Substitutions in an antibody Fv against YcgZ

A phenylalanine in a loop near the end of the chain stands out in an otherwise largely helical site on YcgZ, a two-component-system connector protein from Erwinia. This protein is the target, and the binder is an antibody Fv.

Target sequence: MRQDNFDTQTADMSLYFGAHDAAVPSHQETLGEVVMEILKSGMTVNRQSICAKLLSRLADVSEPDLEKHHHELIAMLFGRES

Starting design: VH: QVQLQESGPGLVKPSETLSLTCTVSGFSVSKNVWHWVRQAPGKGLEWLGVITYKGLADYNTPFTSRLTISVDTSKNQFSLKLSSVTAADTAVYYCARASGSEPAHWGQGTLVTVSS VL: EIVLTQSPDFQSVTPKEKVTITCRASQSVGTDLHWYQQKPDQSPKLLIKHASELASGIPSRFSGSGSGTDFTLTINSLEAEDAATYYCQQTQALPITFGQGTKLEIK

A model of the two together, with the target as the first chain:
């Protein structure tokens, strides 16, 4: 059983979708959006395409909490810290 | 106005390390993502790699064993080191800042010649 | 990696004519395809982003179209200063890649 950053207990799908802070989505929500963007573009979903989308978002985001959010996702996919 | 300027030695001997620095003005290196691109004389553009402002880097496949990109936010700079150079590494080297996904603000470029 | 193939490699063109340059991707890049102009001894200059969006300060005679694997840069009514090499570039997936370039000369 996998543990998420938020409690997924009996929260029905509507509560789950509404449980997130309006300013910062969960990592799962952002990855889901990224995967859907790649699929809609007709491109293969892989580490390389996901990383490219996240880098694009990081370059354009100005809100500090969203910068941190996207950088955390990139760090997971790069698999290292520098 | 954002300006990027490459600097470093214009001549490097084979087998040594090519080292370049990009100095950024009009924008903080501690934001956005930063690219290195090169162009051999008379040839096309070749992407080398990208770095985030927190030091996460990714490199084009041929360079993964020889290339290091780094960032120094205190000097508002990011840099590259390319080890074990040969004549094939002779090129104009460009640094760039992203706008969205694409490199949009480019430095003027600096020619690095690898020769004995 | 995604290979971008431009056509033609070279074209000699009369001023005021319409010029078309194509870029074909080895896999779909959606609309994450960009066009650059490079004049001799200068750095590349962004012309078109995301297949069709004109970059700031670029004359309206430049336009782009396409999605997926087939893309076109159009120069409507060529000017003398448009003599340059043109590159397509994709950012849908790392590594970022460029086409081999199309050199335009003025007859």
């Amino acid at each position: 059983m996998r543990q998420d950053n938020f409690d997924t207990q009996t929260a029905d799908m509507s509560l789950y979708f509404g449980a997130h802070d309006a300013a910062v989505p969960s990592h799962q929500e952002t990855l889901g959006e990224v995967v859907m963007e790649i699929l809609k573009s007709g491109m293969t979903v892989n580490r390389q395409s996901i990383c490219a989308k996240l880098l694009s978002r990081l370059a354009d985001v100005s809100e500090p909490d969203l910068e941190k959010h996207h950088h955390e996702l990139i760090a997971m996919l790069f698999g290292r810290e520098s | 106005q954002v300006q990027l300027q490459e600097s470093g030695p214009g001549l490097v001997k084979p087998s040594e390390t090519l080292s370049l620095t990009c100095t950024v003005s009009g924008f903080s290196v501690s934001k956005n993502v930063w690219h290195w691109v090169r162009q051999a004389p008379g040839k096309g553009l070749e992407w080398l790699g990208v770095i985030t402002y927190k030091g996460l880097a990714d490199y084009n496949t041929p360079f993964t064993s020889r290339l290091t990109i780094s960032v120094d936010t205190s000097k508002n700079q990011f840099s590259l080191k390319l080890s074990s150079v040969t004549a094939a590494d002779t090129a104009v080297y460009y640094c760039a800042r992203a706008s969205g996904s694409e490199p949009a603000h480019w430095g003027q470029g600096t020619l690095v010649t690898v020769s004995s | 990696e995604i290979v971008l193939t431009q056509s033609p490699d070279f074209q000699s063109v009369t001023p005021k004519e319409k010029v078309t340059i194509t870029c074909r991707a080895s896999q779909s890049v959606g609309t994450d395809l960009h066009w650059y102009q490079q004049k001799p001894d200068q750095s590349p200059k962004l012309l078109i982003k995301h297949a069709s969006e004109l970059a700031s300060g670029i004359p309206s005679r430049f336009s782009g179209s396409g999605s997926g694997t087939d893309f076109t840069l159009t120069i409507n009514s060529l000017e003398a200063e448009d003599a340059a090499t043109y590159y397509c570039q994709q950012t849908q997936a790392l590594p970022i890649t460029f086409g081999q370039g199309t050199k335009l000369e003025i007859k």

Binder residues are marked VH or VL and numbered sequentially along each chain, so residues without a chain label belong to the target. All structures are computed, and each outcome reflects how a structure prediction model scores the interface, with nothing measured.

At the start, VH L56 and VH D58 lie against that phenylalanine, F78, while other VH residues cover the target's helical L55, L58, A59 and H71. VL meets the target from S41 to L55. Each variant is made from the working design, the best one so far, and compared with it.

1. Changing Y to G at position 53 of VH gives a variant that is superior by the score. In CDR-H2, the tyrosine rests against the target's L58 and H71, whereas glycine only grazes H71, and VH N32 also loses its contact with A59. Since less contact accompanies a better result, the ring may fit awkwardly here, or glycine may let the loop adopt a more suitable shape. This variant becomes the working design.

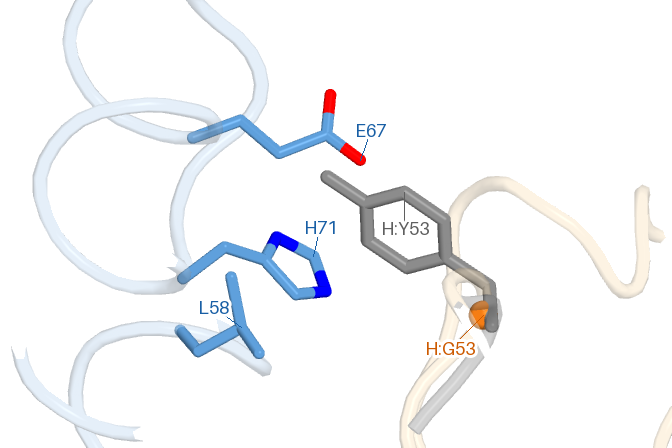
VH Y to G at position 53, with the old side chain in gray, the new residue in orange and target residues L58, E67 and H71 in blue. The close-ups each come from a single predicted structure, whose polar contacts are dashed; some don't hold up in repeat predictions, and the text doesn't count them.

2. This variant pairs G to N at position 53 of VH with L to M at position 94 of VL, and it is far inferior by the score. The asparagine gains a hydrogen bond to the target's E67. In CDR-L3, methionine keeps leucine's backbone hydrogen bond with Q48 and its contacts with C51, A52 and L55, and adds packing against Q48. These contacts do not explain the drop, and neither substitution can be blamed alone. Both are discarded.

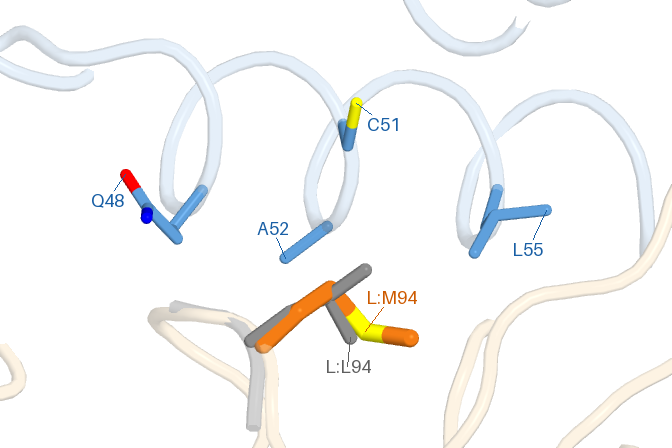
VL L to M at position 94, beside target Q48, C51, A52 and L55.

3. With G to I at position 100 and S to D at position 101, both in VH, the score is about the same. In CDR-H3, isoleucine loses glycine's backbone hydrogen bond to the target's D60, while aspartate gives up serine's contact with S56 and sits against the like-charged D60. Elsewhere, VH S99 gains a hydrogen bond to D60, VH V33 reaches L55, and VH L56 leaves H71. Gains and losses may cancel, and the working design stays as it is.

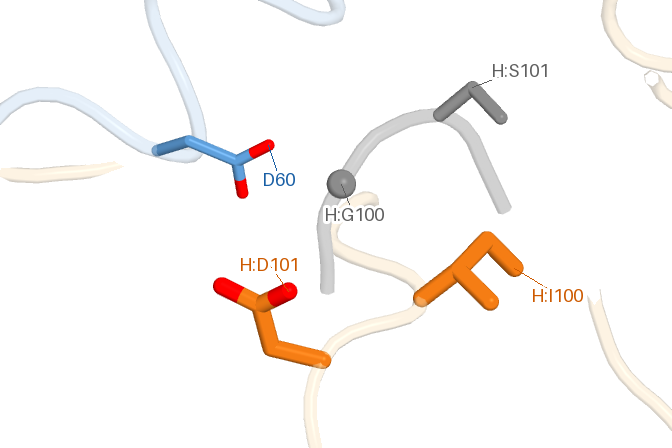
VH G to I at position 100 and S to D at position 101 near target D60, with the old binder laid onto the new pose.

4. The substitution of L to H at position 94 of VL is inferior by the score. The backbone hydrogen bond with the target's Q48 survives, and histidine lies against Q48, C51 and A52, but it no longer reaches L55. A polar ring probably suits this largely nonpolar patch less well than an aliphatic side chain does. Leucine is retained.

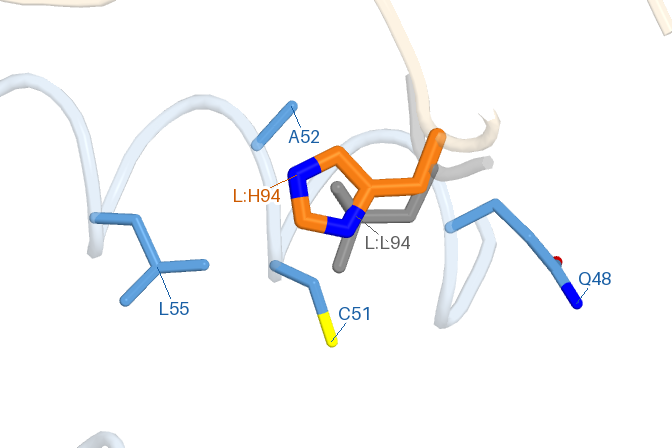
VL L to H at position 94, with target Q48, C51, A52 and L55.

5. A variant carrying I to Y at position 96 of VL is superior by the score. This CDR-L3 isoleucine has no consistent contact with the target, while the longer tyrosine just reaches A52 and L55. Nearby, VL L94 trades its contact with A52 for one with F78. The ring may fill spare room or adjust the loop, though such light contacts leave the cause uncertain. The tyrosine joins the working design.

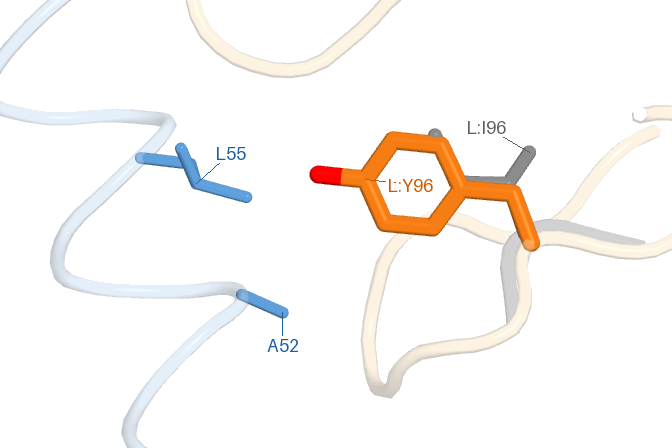
VL I to Y at position 96, near target A52 and L55.

6. Combining L to V at position 56 of VH with S to T at position 28 of VL makes the design inferior by the score. In CDR-H2, valine still meets the target's I74, A75, F78 and E81 but falls short of H71. In CDR-L1, threonine settles against M43, where serine only skims S41, G42 and M43. VH D58 also gains a salt bridge with R47, and VL L94 a contact with C51. The shorter reach of valine is a plausible cost, but the two substitutions are not tested separately. Neither is kept.

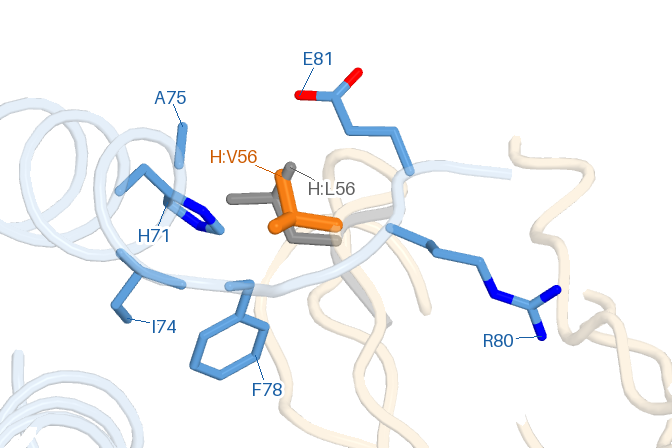
VH L to V at position 56, among target H71, I74, A75, F78, R80 and E81.

7. Two VH substitutions, N to G at position 32 and P to L at position 103, are together superior by the score. Neither position, in CDR-H1 and CDR-H3 respectively, holds a stable contact with the target before or after, so contacts offer no explanation. Adding glycine and removing proline both allow more backbone conformations, which might help the loops settle. The credit belongs to the pair, and both enter the working design.

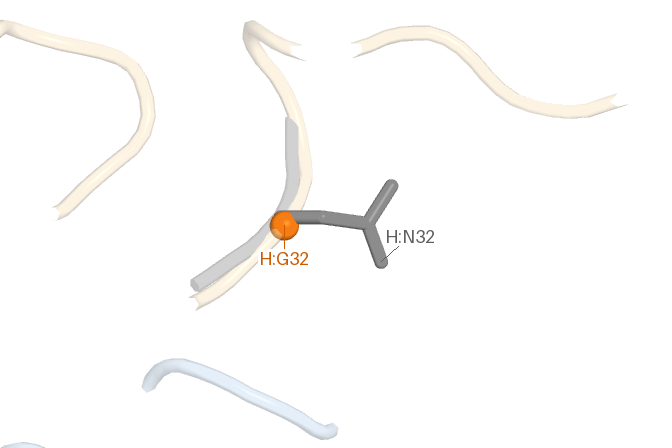
VH N to G at position 32, with no target residue close enough to be drawn.

8. Changing S to L at position 28 of VL leaves the score essentially level. In the working design, this serine forms a hydrogen bond to the backbone of the target's S41. Leucine has no hydroxyl to make that bond and merely brushes G42 and M43, which suggests that the bond to this target loop contributes little. Serine stays.

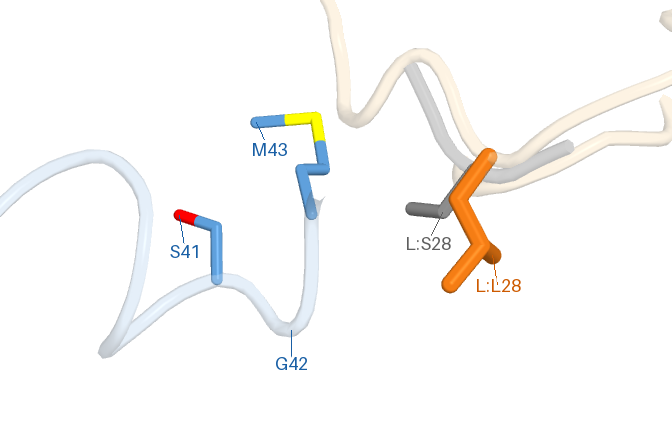
VL S to L at position 28, beside target S41, G42 and M43.

9. The variant with D to Y at position 58 of VH is on a par with the working design. Both side chains lie against the target's F78 from CDR-H2. Two aromatic rings can pack favorably, but offering F78 an aromatic partner brings no predicted advantage here, and the substitution is not adopted.

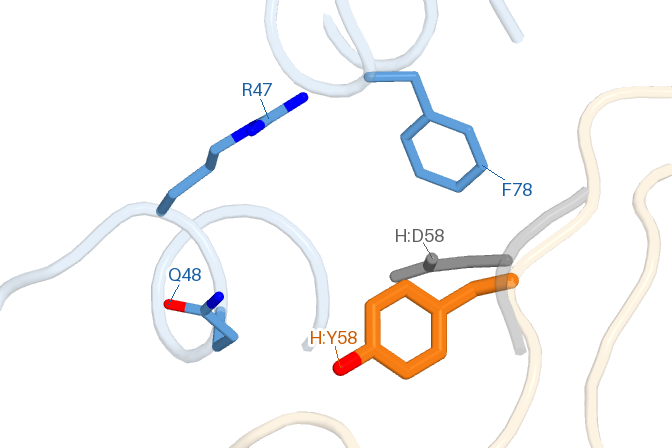
VH D to Y at position 58, with target R47, Q48 and F78.

10. After G to Q at position 100 of VH, the score hardly moves. Glutamine rests against the target's D60, replacing the hydrogen bond from the glycine backbone. Either the new contact makes up for the old one or neither matters much. The working design keeps glycine.

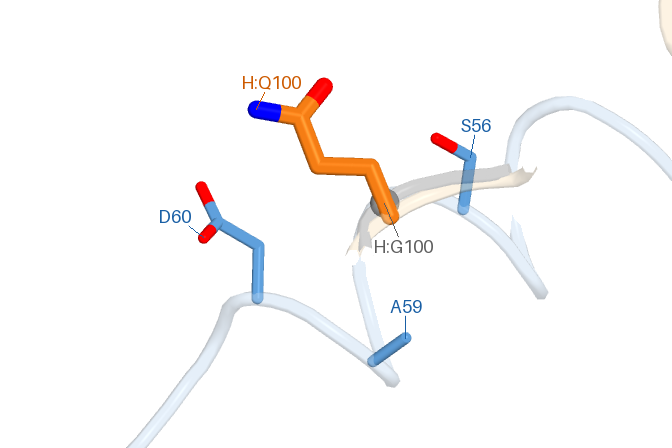
VH G to Q at position 100, near target S56, A59 and D60.

11. Substituting A to V at position 57 of VH gives a comparable score. Alanine and valine alike make only glancing contact with the target's F78, so the extra bulk in CDR-H2 appears to find little to cover. The salt bridge between VH K31 and the target's E67 disappears without an evident penalty. Alanine remains in place.

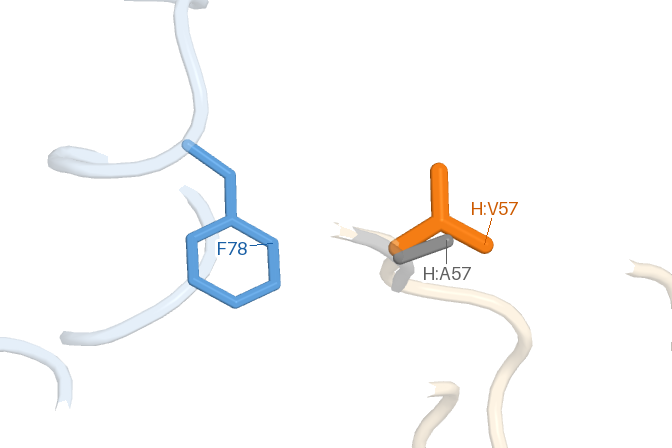
VH A to V at position 57, next to target F78.

12. With V to L at position 33 of VH, the variant is inferior by the score. This CDR-H1 valine sits against the target's L58 and A59. Leucine keeps A59 but exchanges L58 for L55, and the backbone hydrogen bond from VH G100 to D60 is lost. Variants 3 and 10 lose that bond at no net cost, so a poorer fit of the longer side chain against the helix seems the likelier cause. Valine is retained.

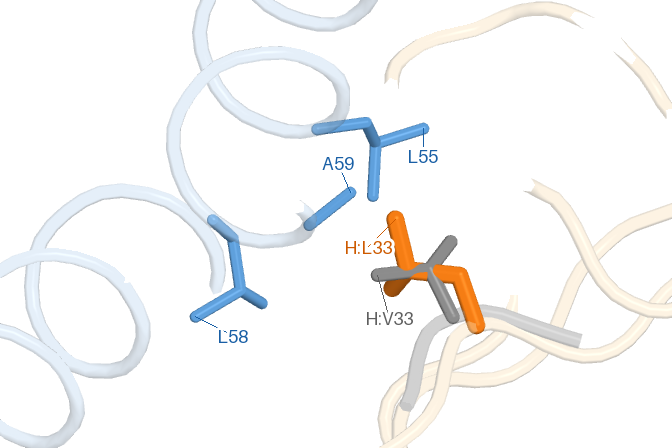
VH V to L at position 33, facing target L55, L58 and A59.

13. The substitution of D to N at position 58 of VH makes no appreciable difference to the score. Asparagine has nearly the shape of aspartate without its charge, and it too leans on the target's F78. The negative charge therefore seems unnecessary here. The working design is unchanged.

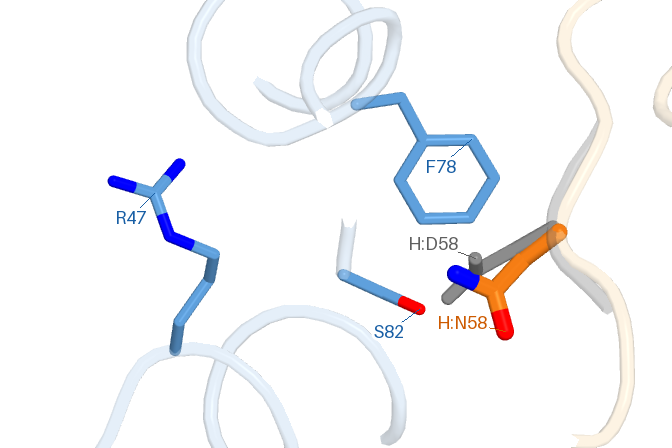
VH D to N at position 58, with target R47, F78 and S82.

14. A variant with L to I at position 94 of VL roughly matches the working design by the score. Isoleucine preserves the backbone hydrogen bond with the target's Q48, while its packing shifts from A52 and L55 to Q48 and C51. Histidine in variant 4 also lets go of L55 but fares worse, which points to its polarity or shape more than to that lost contact. Leucine stays.

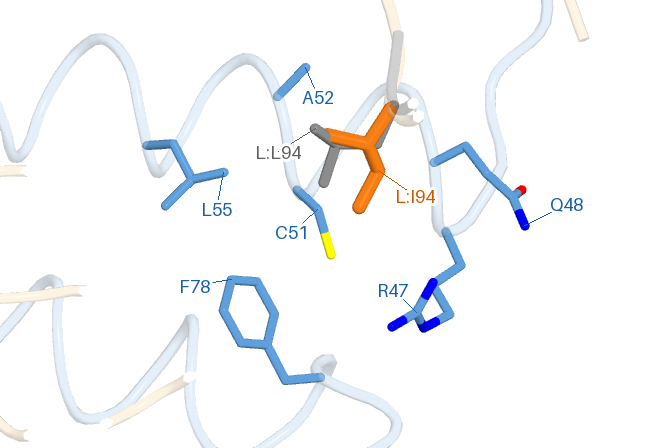
VL L to I at position 94, among target R47, Q48, C51, A52, L55 and F78.

15. Together, V to I at position 50 and D to A at position 58, both in VH, leave the score about where it is. In CDR-H2, isoleucine meets the target's L55 as valine does, and even the small alanine maintains contact with F78. VL Y96 gains firmer contact with A52, with no net benefit. Both positions seem to tolerate these changes in size, and neither substitution is carried forward.

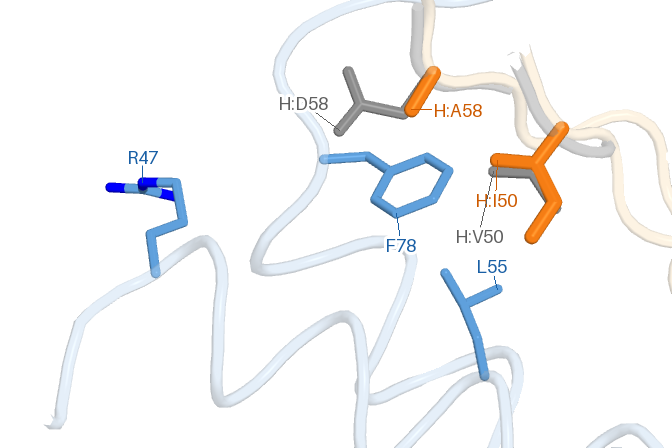
VH V to I at position 50 and D to A at position 58, near target R47, L55 and F78.

The best design overall is variant 7. It differs from the start in VH by N to G at position 32, Y to G at position 53 and P to L at position 103, and in VL by I to Y at position 96. It is far superior to the start by the score, and its interface is predicted with confidence.

Final design: VH: QVQLQESGPGLVKPSETLSLTCTVSGFSVSKGVWHWVRQAPGKGLEWLGVITGKGLADYNTPFTSRLTISVDTSKNQFSLKLSSVTAADTAVYYCARASGSELAHWGQGTLVTVSS VL: EIVLTQSPDFQSVTPKEKVTITCRASQSVGTDLHWYQQKPDQSPKLLIKHASELASGIPSRFSGSGSGTDFTLTINSLEAEDAATYYCQQTQALPYTFGQGTKLEIK

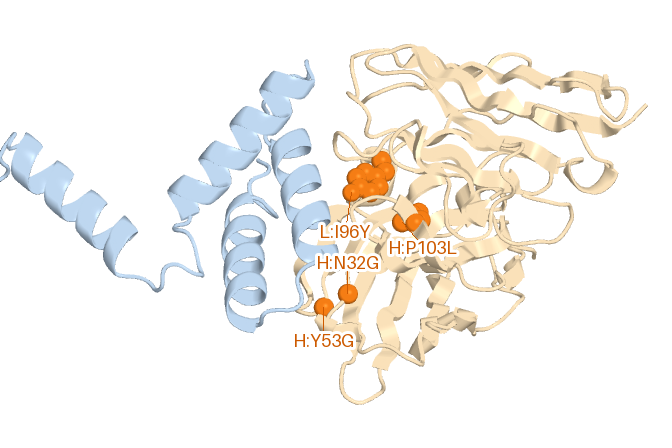
The whole final complex, with the target in pale blue, the binder in pale orange and the side chains that differ from the start as orange spheres.

Against this target, the predictions favor closely fitted aliphatic side chains along the helices. VH V33 covers the target's L58 and A59, VH V50 meets L55, and VH L56 spans H71, I74, A75 and the loop residue F78. VL position 94 takes leucine or isoleucine, with its backbone bonded to Q48. Polar contacts surround this packing, including hydrogen bonds from VH T52 to H71 and from VL Q92 to S41, and a salt bridge from VL D32 to K53, although no variant substitutes these residues.

The predictions also favor several residues that make little or no direct contact: glycine at VH 53, tyrosine at VL 96, and the pair of glycine at VH 32 and leucine at VH 103. VH positions 57, 58 and 100 accept the alternatives tried without gain, as VL 28 accepts leucine. The choices to avoid are tyrosine at VH 53, leucine at VH 33 and histidine at VL 94, along with two pairings: asparagine at VH 53 with methionine at VL 94, and valine at VH 56 with threonine at VL 28. On this surface, the modelled fit of a side chain appears to matter more than added bulk or an extra polar bond.